Side-chain changes in a minibinder against ribosomal protein uL10

The binder covered a largely helical surface of large ribosomal subunit protein uL10 from a Deltaproteobacteria bacterium, where exposed leucines lay among charged side chains and adjoining loops. All structures and binding outcomes described here were computed, not measured.

Target sequence: MNRTQKADAVAEFSDRLARAPFVAVADYRGITVEQVNGLRRALEKEGIEYRVIKNTLAKRAIAGTPMEDLGAHLTGMCGWIISGEDPVAAAKALRDNVKDLVKAEKFTVKGGYFDGQTLDPSGVAKVADLPSKEELLSLLLRTLQAAPRQVMGVIRGPARDLMYLLKNYEDKLAGSDAAE

Starting binder sequence: QGYLELLRELRAVLAEFIERVERGEVSSPEEELEAYEEMYERVLDVLRRHYGPEFVDRIVEEYSQ

The two are predicted to dock like this:
């Protein structure tokens, strides 16, 4: 790859990352080419891109961006997991598709990016515990539509429960940020 | 437009409804129902701003059937 091709690759990758609401970086040193291709296909079915790029190019692509701190993880064989439109769904799909590889110690999440912030591995795992957009909407509709007009005291209870549940999700994300 | 901001907006809408009722700003079952319906529509509006009205309205319609 000549200098112009490297610059184009860096610019393309930087542009792709800028549009992604969730990104994860993982060490895939222990998996075979067949396993990588299988993982790539499974993630792409769910709208998630799996990409391998030279670490020096990736470091250039994130320099000066909110993801710059991910550069510290770019040693060895790194794969990039790049979400589509639903970042929480992407985190869940990643967790579910790599479960066996992680258990076998062949795949390790090193860090990620979500909601304007870089995350350590535990923070990435916490994103997978949040409700996806469909799950959040379903939860709110089921809870708020179930109350009949005649039982207003019951309606206050579900609204209060949702308020506390949403606060717990907020605290989960804030706890991920408080790693200093 | 982040996820944390979404959660905070949704919680604020719910909290405002509860606070109005607890402060006694609604004096009858009819007024409380009206406040509840307003809160519900505000929840939908927050979701529409974050996820887009086409997606949200489709799911809401599915729940109405």
């Amino acid at each position: 790859m000549n200098r112009t091709q490297k610059a184009d690759a860096v610019a393309e990758f930087s542009d792709r990352l800028a549009r992604a609401p969730f990104v994860a970086v993982a060490d895939y040193r222990g998996i075979t080419v067949e396993q990588v291709n299988g993982l790539r296909r499974a993630l792409e079915k769910e709208g998630i891109e799996y990409r391998v790029i030279k670490n020096t190019l990736a470091k250039r692509a994130i320099a000066g961006t909110p993801m710059e701190d991910l550069g510290a993880h770019l040693t060895g064989m790194c794969g990039w997991i790049i979400s589509g439109e639903d970042p929480v769904a992407a985190a869940k799909a990643l967790r579910d598709n790599v479960k066996d590889l992680v258990k076998a110690e062949k795949f390790t999440v090193k860090g990620g990016y979500f909601d304007g912030q870089t995350l350590d591995p535990s923070g990435v795992a916490k994103v997978a515990d949040l409700p996806s957009k469909e799950e959040l909407l379903s939860l709110l509709l089921r809870t708020l539509q179930a109350a009949p007009r005649q039982v207003m005291g019951v309606i206050r209870g579900p609204a209060r429960d949702l308020m506390y549940l949403l606060k717990n999700y907020e605290d989960k994300l804030a706890g991920s940020d408080a790693a200093e | 437009q982040g996820y944390l901001e979404l959660l905070r907006e949704l919680r604020a809408v719910l909290a405002e409804f509860i606070e109005r009722v607890e402060r006694g700003e609604v004096s009858s079952p009819e007024e409380e129902l009206e406040a509840y319906e307003e809160m519900y529509e505000r929840v939908l509006d927050v979701l529409r701003r974050h996820y887009g009205p086409e997606f949200v309205d489709r799911i809401v319609e599915e729940y109405s059937q």

The binder had 65 residues in three helices, so every residue numbered above 65 belongs to the target. Each variant was made from, and compared with, the best design so far, called the baseline.

Variant 1. The changes were leucine 4 to lysine, leucine 6 to methionine, glutamate 32 to aspartate and valine 43 to leucine. Leu4 had rested on the target's Glu170 and Leu173, Leu6 had grazed Leu136, Glu32 had paired with Arg156, and Val43 had met Leu144. Recognition of the target was predicted to deteriorate. Lys4 hydrogen-bonded to Gln117 and Met6 settled on Leu136, but the shorter Asp32 lost the salt bridge and Leu43 only brushed Leu144. These losses may have outweighed the gains.

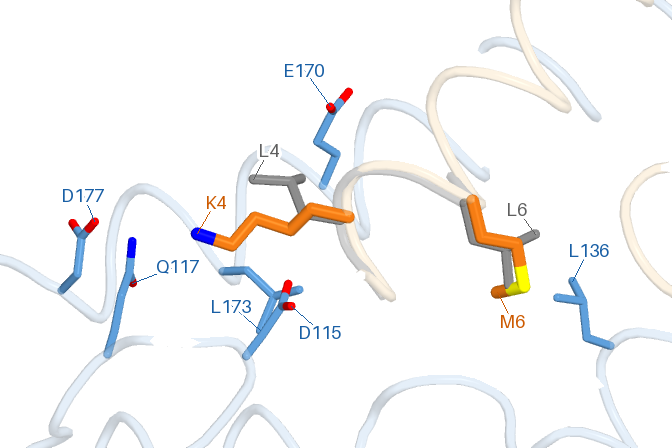
Leucine 4 to lysine and leucine 6 to methionine near Asp115, Gln117, Leu136 and Leu173, with old side chains gray, new ones orange and target residues blue. These views use one predicted model apiece and draw its polar contacts as dashes; the description keeps to bonds found in a majority of the models.

Variant 2. Arginine 11 went to glycine, alanine 15 to methionine, valine 60 to serine and tyrosine 63 to glycine. Arg11 had spanned the target's Met163, Lys167 and Glu170, and Ala15 had skimmed Met163. Val60 and Tyr63 had covered Leu141, the tyrosine also reaching Ser138 and Arg142. The changes seemed to diminish modelled affinity. Met15 engaged Met163, but the other new residues made little or no contact. Glycine removes packing surface and destabilizes helices, and both effects probably counted.

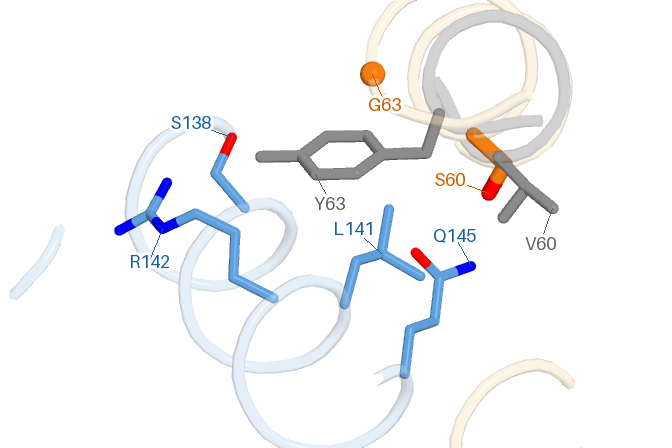
Tyrosine 63 to glycine and valine 60 to serine beside Ser138, Leu141 and Arg142.

Variant 3. The changes were leucine 4 to tyrosine, leucine 7 to glutamine, glutamate 32 to arginine and methionine 39 to asparagine. The leucines had flanked the target's Glu170, Glu32 had paired with Arg156, and Met39 had covered Leu144. Predicted binding fell far below the baseline. No reliable complex emerged, but charge repulsion from Arg156 and the loss of nonpolar surface at positions 7 and 39 were plausible causes.

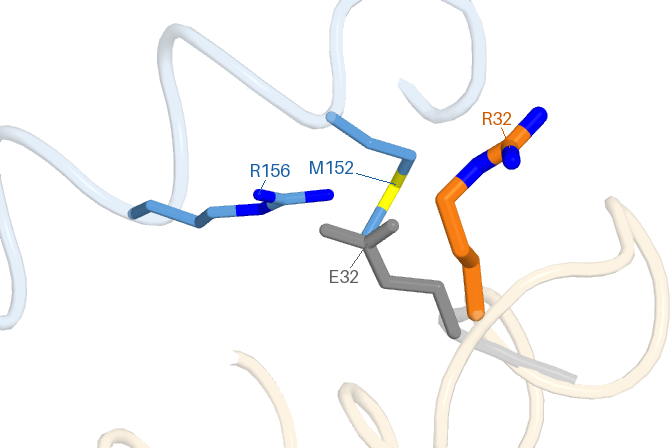
Glutamate 32 to arginine, drawn on the baseline's pose near Met152 and Arg156.

Variant 4. Leucine 14 went to phenylalanine, leucine 44 to isoleucine, tyrosine 51 to glutamate and valine 60 to tyrosine. Leu14 had sat against the target's Ala159, Leu162 and Met163, Tyr51 against Lys133, and Val60 against Leu141, which Leu44 grazed. The computed result was a regression. Phe14 additionally reached Leu140, Leu144 and Leu166, and Glu51 paired with Lys133, while the binder's Met39 left Leu144 and Phe55 left Lys133. The added bulk may have displaced neighboring side chains.

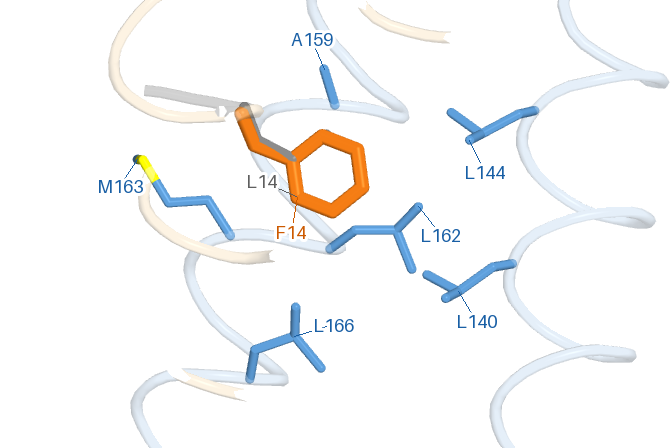
Leucine 14 to phenylalanine among Leu140, Leu144, Leu162 and Leu166.

Variant 5. The changes were leucine 7 to phenylalanine, leucine 14 to phenylalanine, alanine 15 to valine and tyrosine 51 to glutamine. Leu7 had touched the target's Tyr169 and Glu170, Leu14 and Ala15 had lain by Met163, and Tyr51 by Lys133. Recognition was expected to weaken. Both rings made wider contact, but Phe7 reached Leu130 and Pro131 while the binder's Tyr3 lost its hold on them, suggesting competition for the same space.

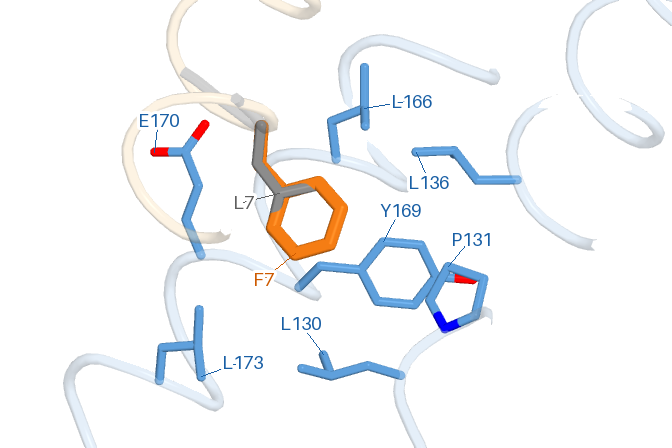
Leucine 7 to phenylalanine near Leu130, Pro131, Tyr169 and Glu170.

Variant 6. Arginine 11 went to isoleucine, glutamate 37 to aspartate and phenylalanine 55 to tryptophan. Arg11 had paired with the target's Glu170 but lay close to the like charge of Lys167. Glu37 had paired with Arg149, and Phe55 had covered Lys133, Glu134 and Leu137. The changes appeared to enhance predicted affinity, and this variant became the baseline. Ile11 packed against Leu166, Lys167 and Glu170, while Asp37 and Trp55 kept their predecessors' partners. Relief of repulsion together with retained packing may have helped, although no change was tested alone.

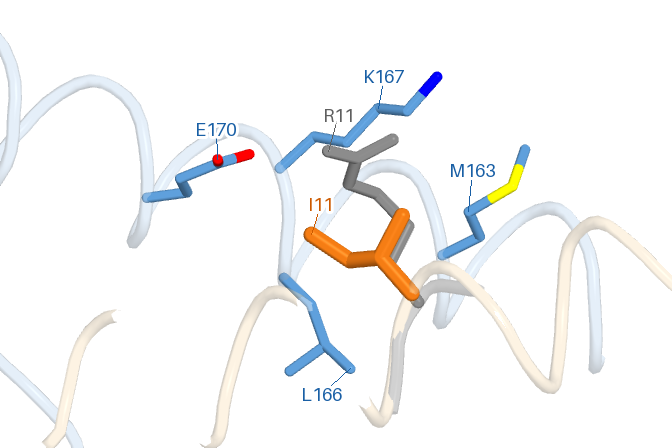
Arginine 11 to isoleucine beside Leu166, Lys167 and Glu170.

Variant 7. The changes were leucine 4 to asparagine, valine 60 to phenylalanine and serine 64 to histidine. Leu4 had touched the target's Glu170, Leu173 and Ala174, Val60 had met Leu141, and Ser64 had hydrogen-bonded to Gln145. Modelled binding underperformed the baseline. Phe60 and His64 kept those partners. Asn4 added a hydrogen bond to Asp115, but it and the binder's Arg8 and Ile11 all lost packing on Glu170, which suggested a loosened first helix.

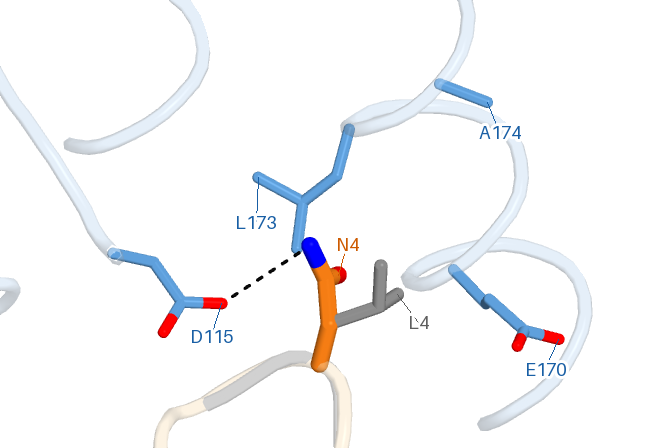
Leucine 4 to asparagine near Asp115, Glu170 and Leu173.

Variant 8. Tyrosine 3 went to glutamate, leucine 10 to phenylalanine and tyrosine 51 to glutamine. Tyr3 had nestled among the target's Val88, Phe114, Leu130 and Leu173 and hydrogen-bonded to the Pro131 backbone. Leu10 had touched Leu140 and Leu166, and Tyr51 had touched Lys133. The prediction was a large regression, with no dependable binding geometry. Placing a charge in the nonpolar site of Tyr3 was a likely contributor.

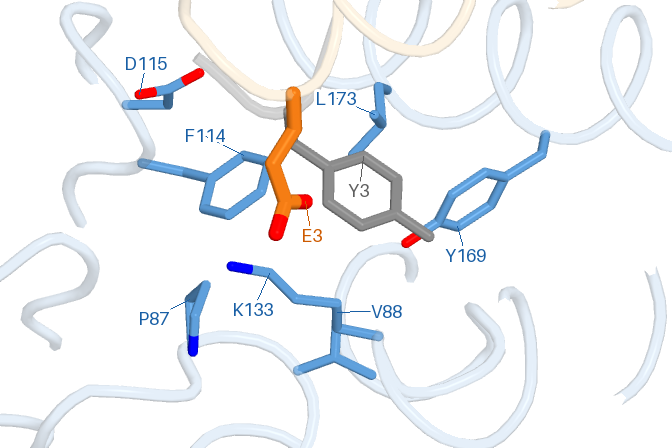
Tyrosine 3 to glutamate near Val88, Phe114 and Leu173.

Variant 9. The changes were leucine 4 to glutamate and glutamate 22 to leucine. Leu4 had lain by the target's Asp115, Glu170 and Leu173, and Glu22 had formed a salt bridge with Arg160. Recognition was predicted to deteriorate sharply, and the binder could not be placed with confidence. Glu4 presumably faced acidic neighbors, while Leu22 could not pair with an arginine.

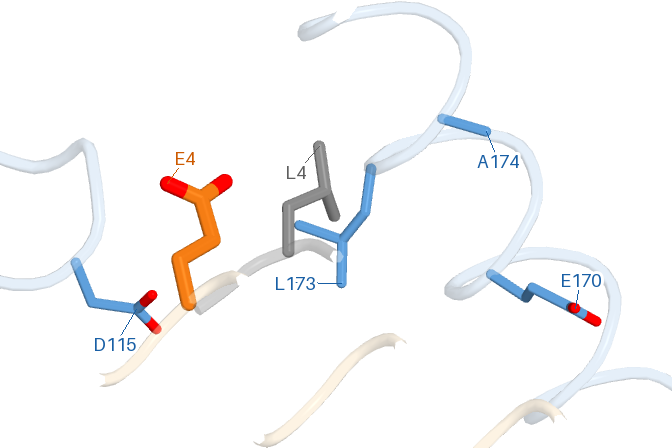
Leucine 4 to glutamate near Asp115, Glu170 and Leu173.

Variant 10. Leucine 14 went to isoleucine, glutamate 32 to isoleucine and tyrosine 36 to histidine. Leu14 had touched the target's Leu162 and Met163, Glu32 had paired with Arg156, and Tyr36 had covered Leu144 and Ile155 while hydrogen-bonding to the Leu144 backbone. Computed affinity seemed to decline. Ile14 and His36 preserved the packing, but the salt bridge and the hydrogen bond both disappeared, and their costs could not be separated.

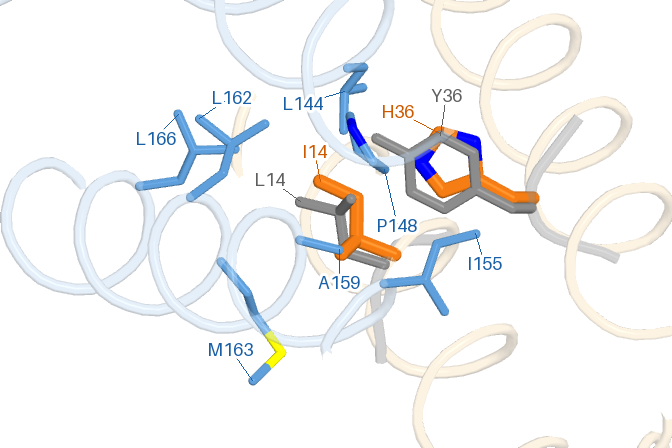
Tyrosine 36 to histidine and leucine 14 to isoleucine near Leu144, Ile155, Leu162 and Met163.

Variant 11. The changes were isoleucine 11 to methionine, proline 29 to valine, tyrosine 36 to isoleucine and tyrosine 51 to glutamate. These residues had contacted, respectively, the target's Leu166 region, Met152, Leu144 with Ile155, and Lys133. Predicted binding greatly underperformed the baseline, and no trustworthy arrangement was found. Losing the rings at positions 36 and 51 may have mattered, but the cause remained unresolved.

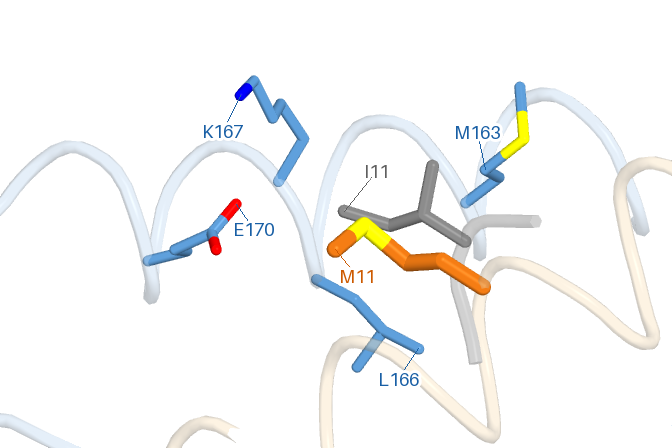
Isoleucine 11 to methionine beside Leu166, Lys167 and Glu170.

Variant 12. Tyrosine 63 went to phenylalanine and serine 64 to asparagine. Tyr63 had lain on the target's Leu141, Arg142 and Gln145, and Ser64 had hydrogen-bonded to Gln145. The computed result was an improvement, and this variant became the baseline. Both new residues kept the same partners, so the contacts did not explain the gain. A less polar ring may simply have suited Leu141.

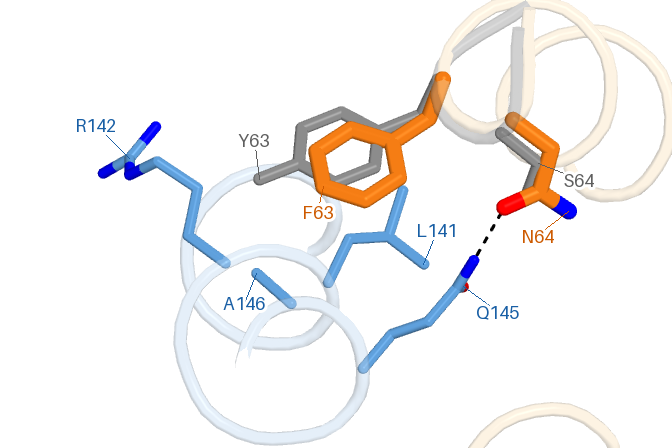
Tyrosine 63 to phenylalanine and serine 64 to asparagine beside Leu141, Arg142 and Gln145.

Variant 13. The changes were glutamate 32 to isoleucine, tyrosine 40 to leucine, leucine 47 to methionine and tryptophan 55 to phenylalanine. Glu32 had touched the target's Gly153 and Ile155, and Tyr40 had covered Leu141, Leu144 and Gln145. Leu47 and Trp55 had shared Leu137. Recognition was predicted to continue about unaltered, and the baseline was retained. Ile32 made little contact and Leu40 lost Leu141 and a hydrogen bond to Gln145. Met47 extended to Leu136, perhaps compensating, and Phe55 kept the tryptophan's partners.

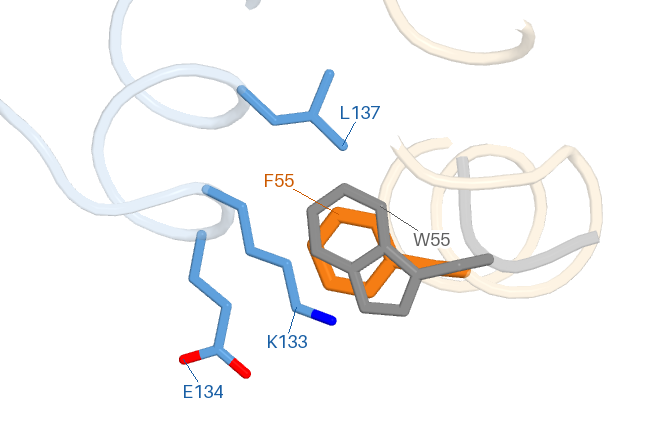
Tryptophan 55 to phenylalanine against Lys133, Glu134 and Leu137.

Variant 14. Glutamate 32 went to isoleucine, tryptophan 55 to phenylalanine and phenylalanine 63 to histidine. They had contacted, respectively, the target's Gly153 and Ile155, the Leu137 region, and Leu141, Arg142 and Gln145. Modelled affinity appeared to diminish. His63 traded packing on Gln145 for a hydrogen bond. Because the other changes had been tolerated in variant 13, albeit in different company, the more polar ring was the likeliest cause.

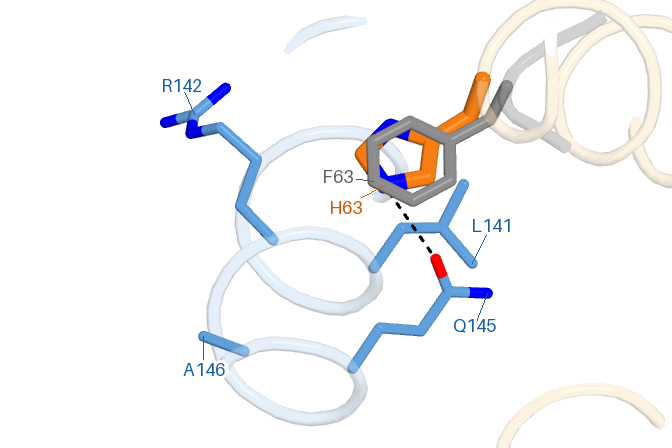
Phenylalanine 63 to histidine beside Leu141, Arg142 and Gln145.

Variant 15. The changes were tyrosine 3 to phenylalanine, leucine 4 to phenylalanine and leucine 44 to valine. Tyr3 had occupied its site by the target's Phe114, Leu4 had touched Glu170 and Leu173, and Leu44 had grazed Leu137 and Leu141. Predicted binding fell short of the baseline. Phe4 gained Phe114 and Val44 lost contact. Phe3 gave up Val88, Leu173 and the hydrogen bond to Pro131, suggesting that the hydroxyl had helped seat the ring.

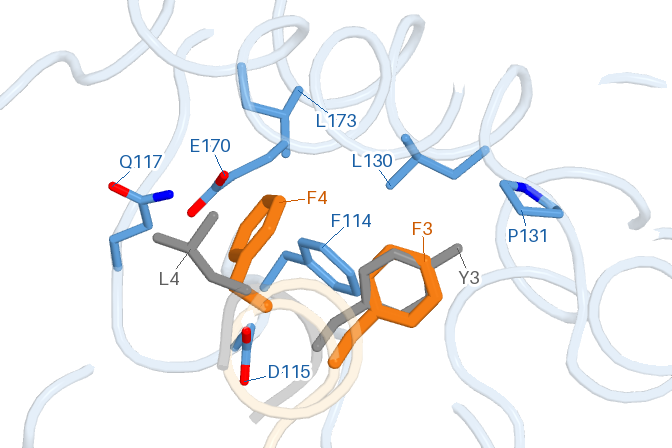
Tyrosine 3 to phenylalanine and leucine 4 to phenylalanine near Phe114, Pro131 and Leu173.

Variant 16. Leucine 14 went to isoleucine, glutamate 22 to aspartate, leucine 33 to serine and tyrosine 36 to histidine. Leu14 had touched the target's Ala159, Leu162 and Met163, and Glu22 had paired with Arg160. Leu33 had skimmed Met152 and Ile155, and Tyr36 had covered and hydrogen-bonded to Leu144. The prediction was an improvement, and this variant became the baseline. Asp22 paired with Arg156 as well as Arg160, Ile14 and His36 kept most of the packing, and Ser33 stayed peripheral. Ile14 and His36 had also appeared in variant 10, so the difference may have come from Asp22, Ser33, the retained Glu32 or the newer baseline.

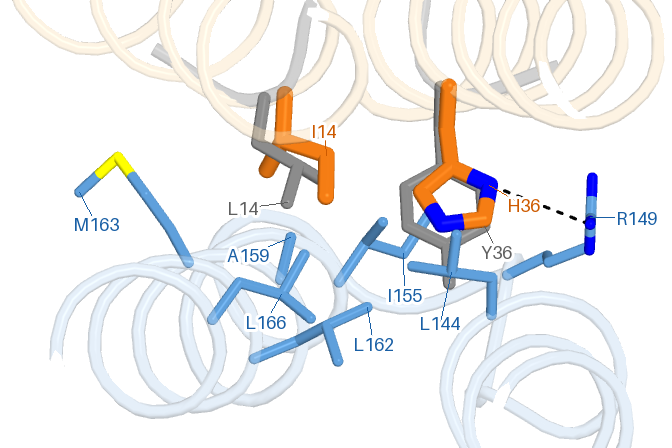
Tyrosine 36 to histidine and leucine 14 to isoleucine near Leu144, Ile155, Ala159 and Met163.

Variant 17. The changes were leucine 4 to tyrosine, leucine 10 to phenylalanine and isoleucine 18 to leucine. Leu4 had touched the target's Glu170, Leu173 and Ala174, Leu10 had met Leu136, Leu140 and Leu166, and Ile18 had met Arg160 and Met163. Recognition was expected to worsen. Leu18 gained Arg156 and Ala159, but Phe10 lost Leu136, and positions 4, 8 and 11 all lost packing on Glu170. The larger rings may have shifted the first helix.

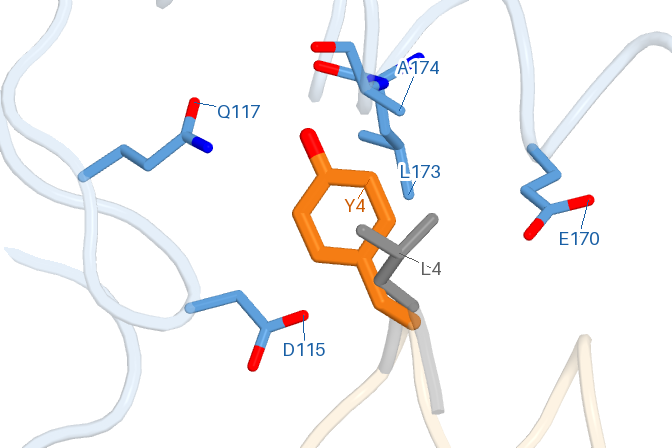
Leucine 4 to tyrosine near Asp115, Glu170 and Leu173.

Variant 18. Leucine 7 went to lysine and aspartate 37 to asparagine. Leu7 had rested on the target's Tyr169 and Glu170, and Asp37 had paired with Arg149. Predicted affinity seemed to drop steeply. Lys7 hydrogen-bonded to the Leu166 backbone but left Tyr169, and the binder's Tyr3 and Leu4 lost Leu173. Neutral Asn37 only brushed Arg149. Both the disturbed packing and the lost salt bridge probably contributed.

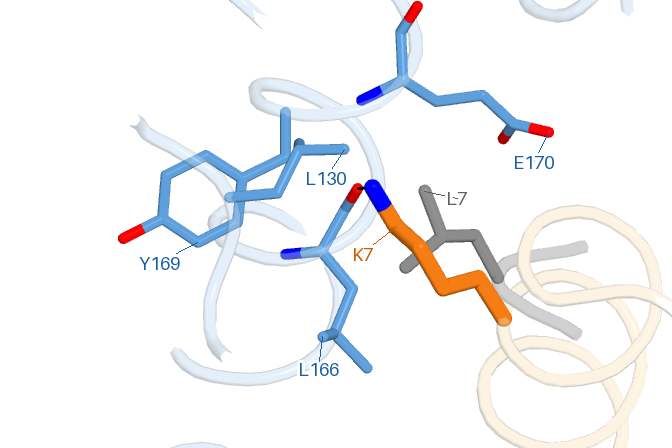
Leucine 7 to lysine beside Leu166, Tyr169 and Glu170.

The best design was variant 16, which also carried the changes from variants 6 and 12. Its interface was modelled with confidence, and its predicted binding was far better than that of the starting design.

Final binder sequence: QGYLELLRELIAVIAEFIERVDRGEVSSPEEESEAHDEMYERVLDVLRRHYGPEWVDRIVEEFNQ

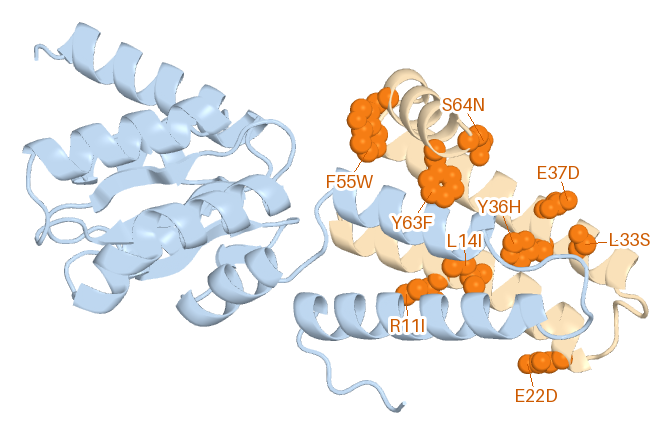
The final complex, with the target pale blue, the binder pale orange and side chains that differ from the start shown as orange spheres.

Because changes always came in groups, the preferences at single positions remained inferences. On the binder's first helix, the predictions favored tyrosine at position 3, packed by the target's Phe114 and hydrogen-bonded to Pro131. They also favored aliphatic residues at 4, 7, 10, 11 and 14 along the surface from Ala159 to Leu173. Every variant that placed a polar or aromatic residue at these five positions was predicted to bind less well, even when it added contacts.

On the other helices, the favored designs kept rings at 36, 51, 55 and 63, facing the target's Leu144, Lys133, Leu137 and Leu141, with a hydrogen-bonding residue at 64 for Gln145. At 63, the predictions leaned toward phenylalanine and away from histidine or glycine. They also favored acidic residues at 22, facing Arg156 and Arg160, and at 37, facing Arg149. Variants that neutralized either acid, put arginine at 32 or put glutamate at 3 or 4 were among the poorest in predicted binding.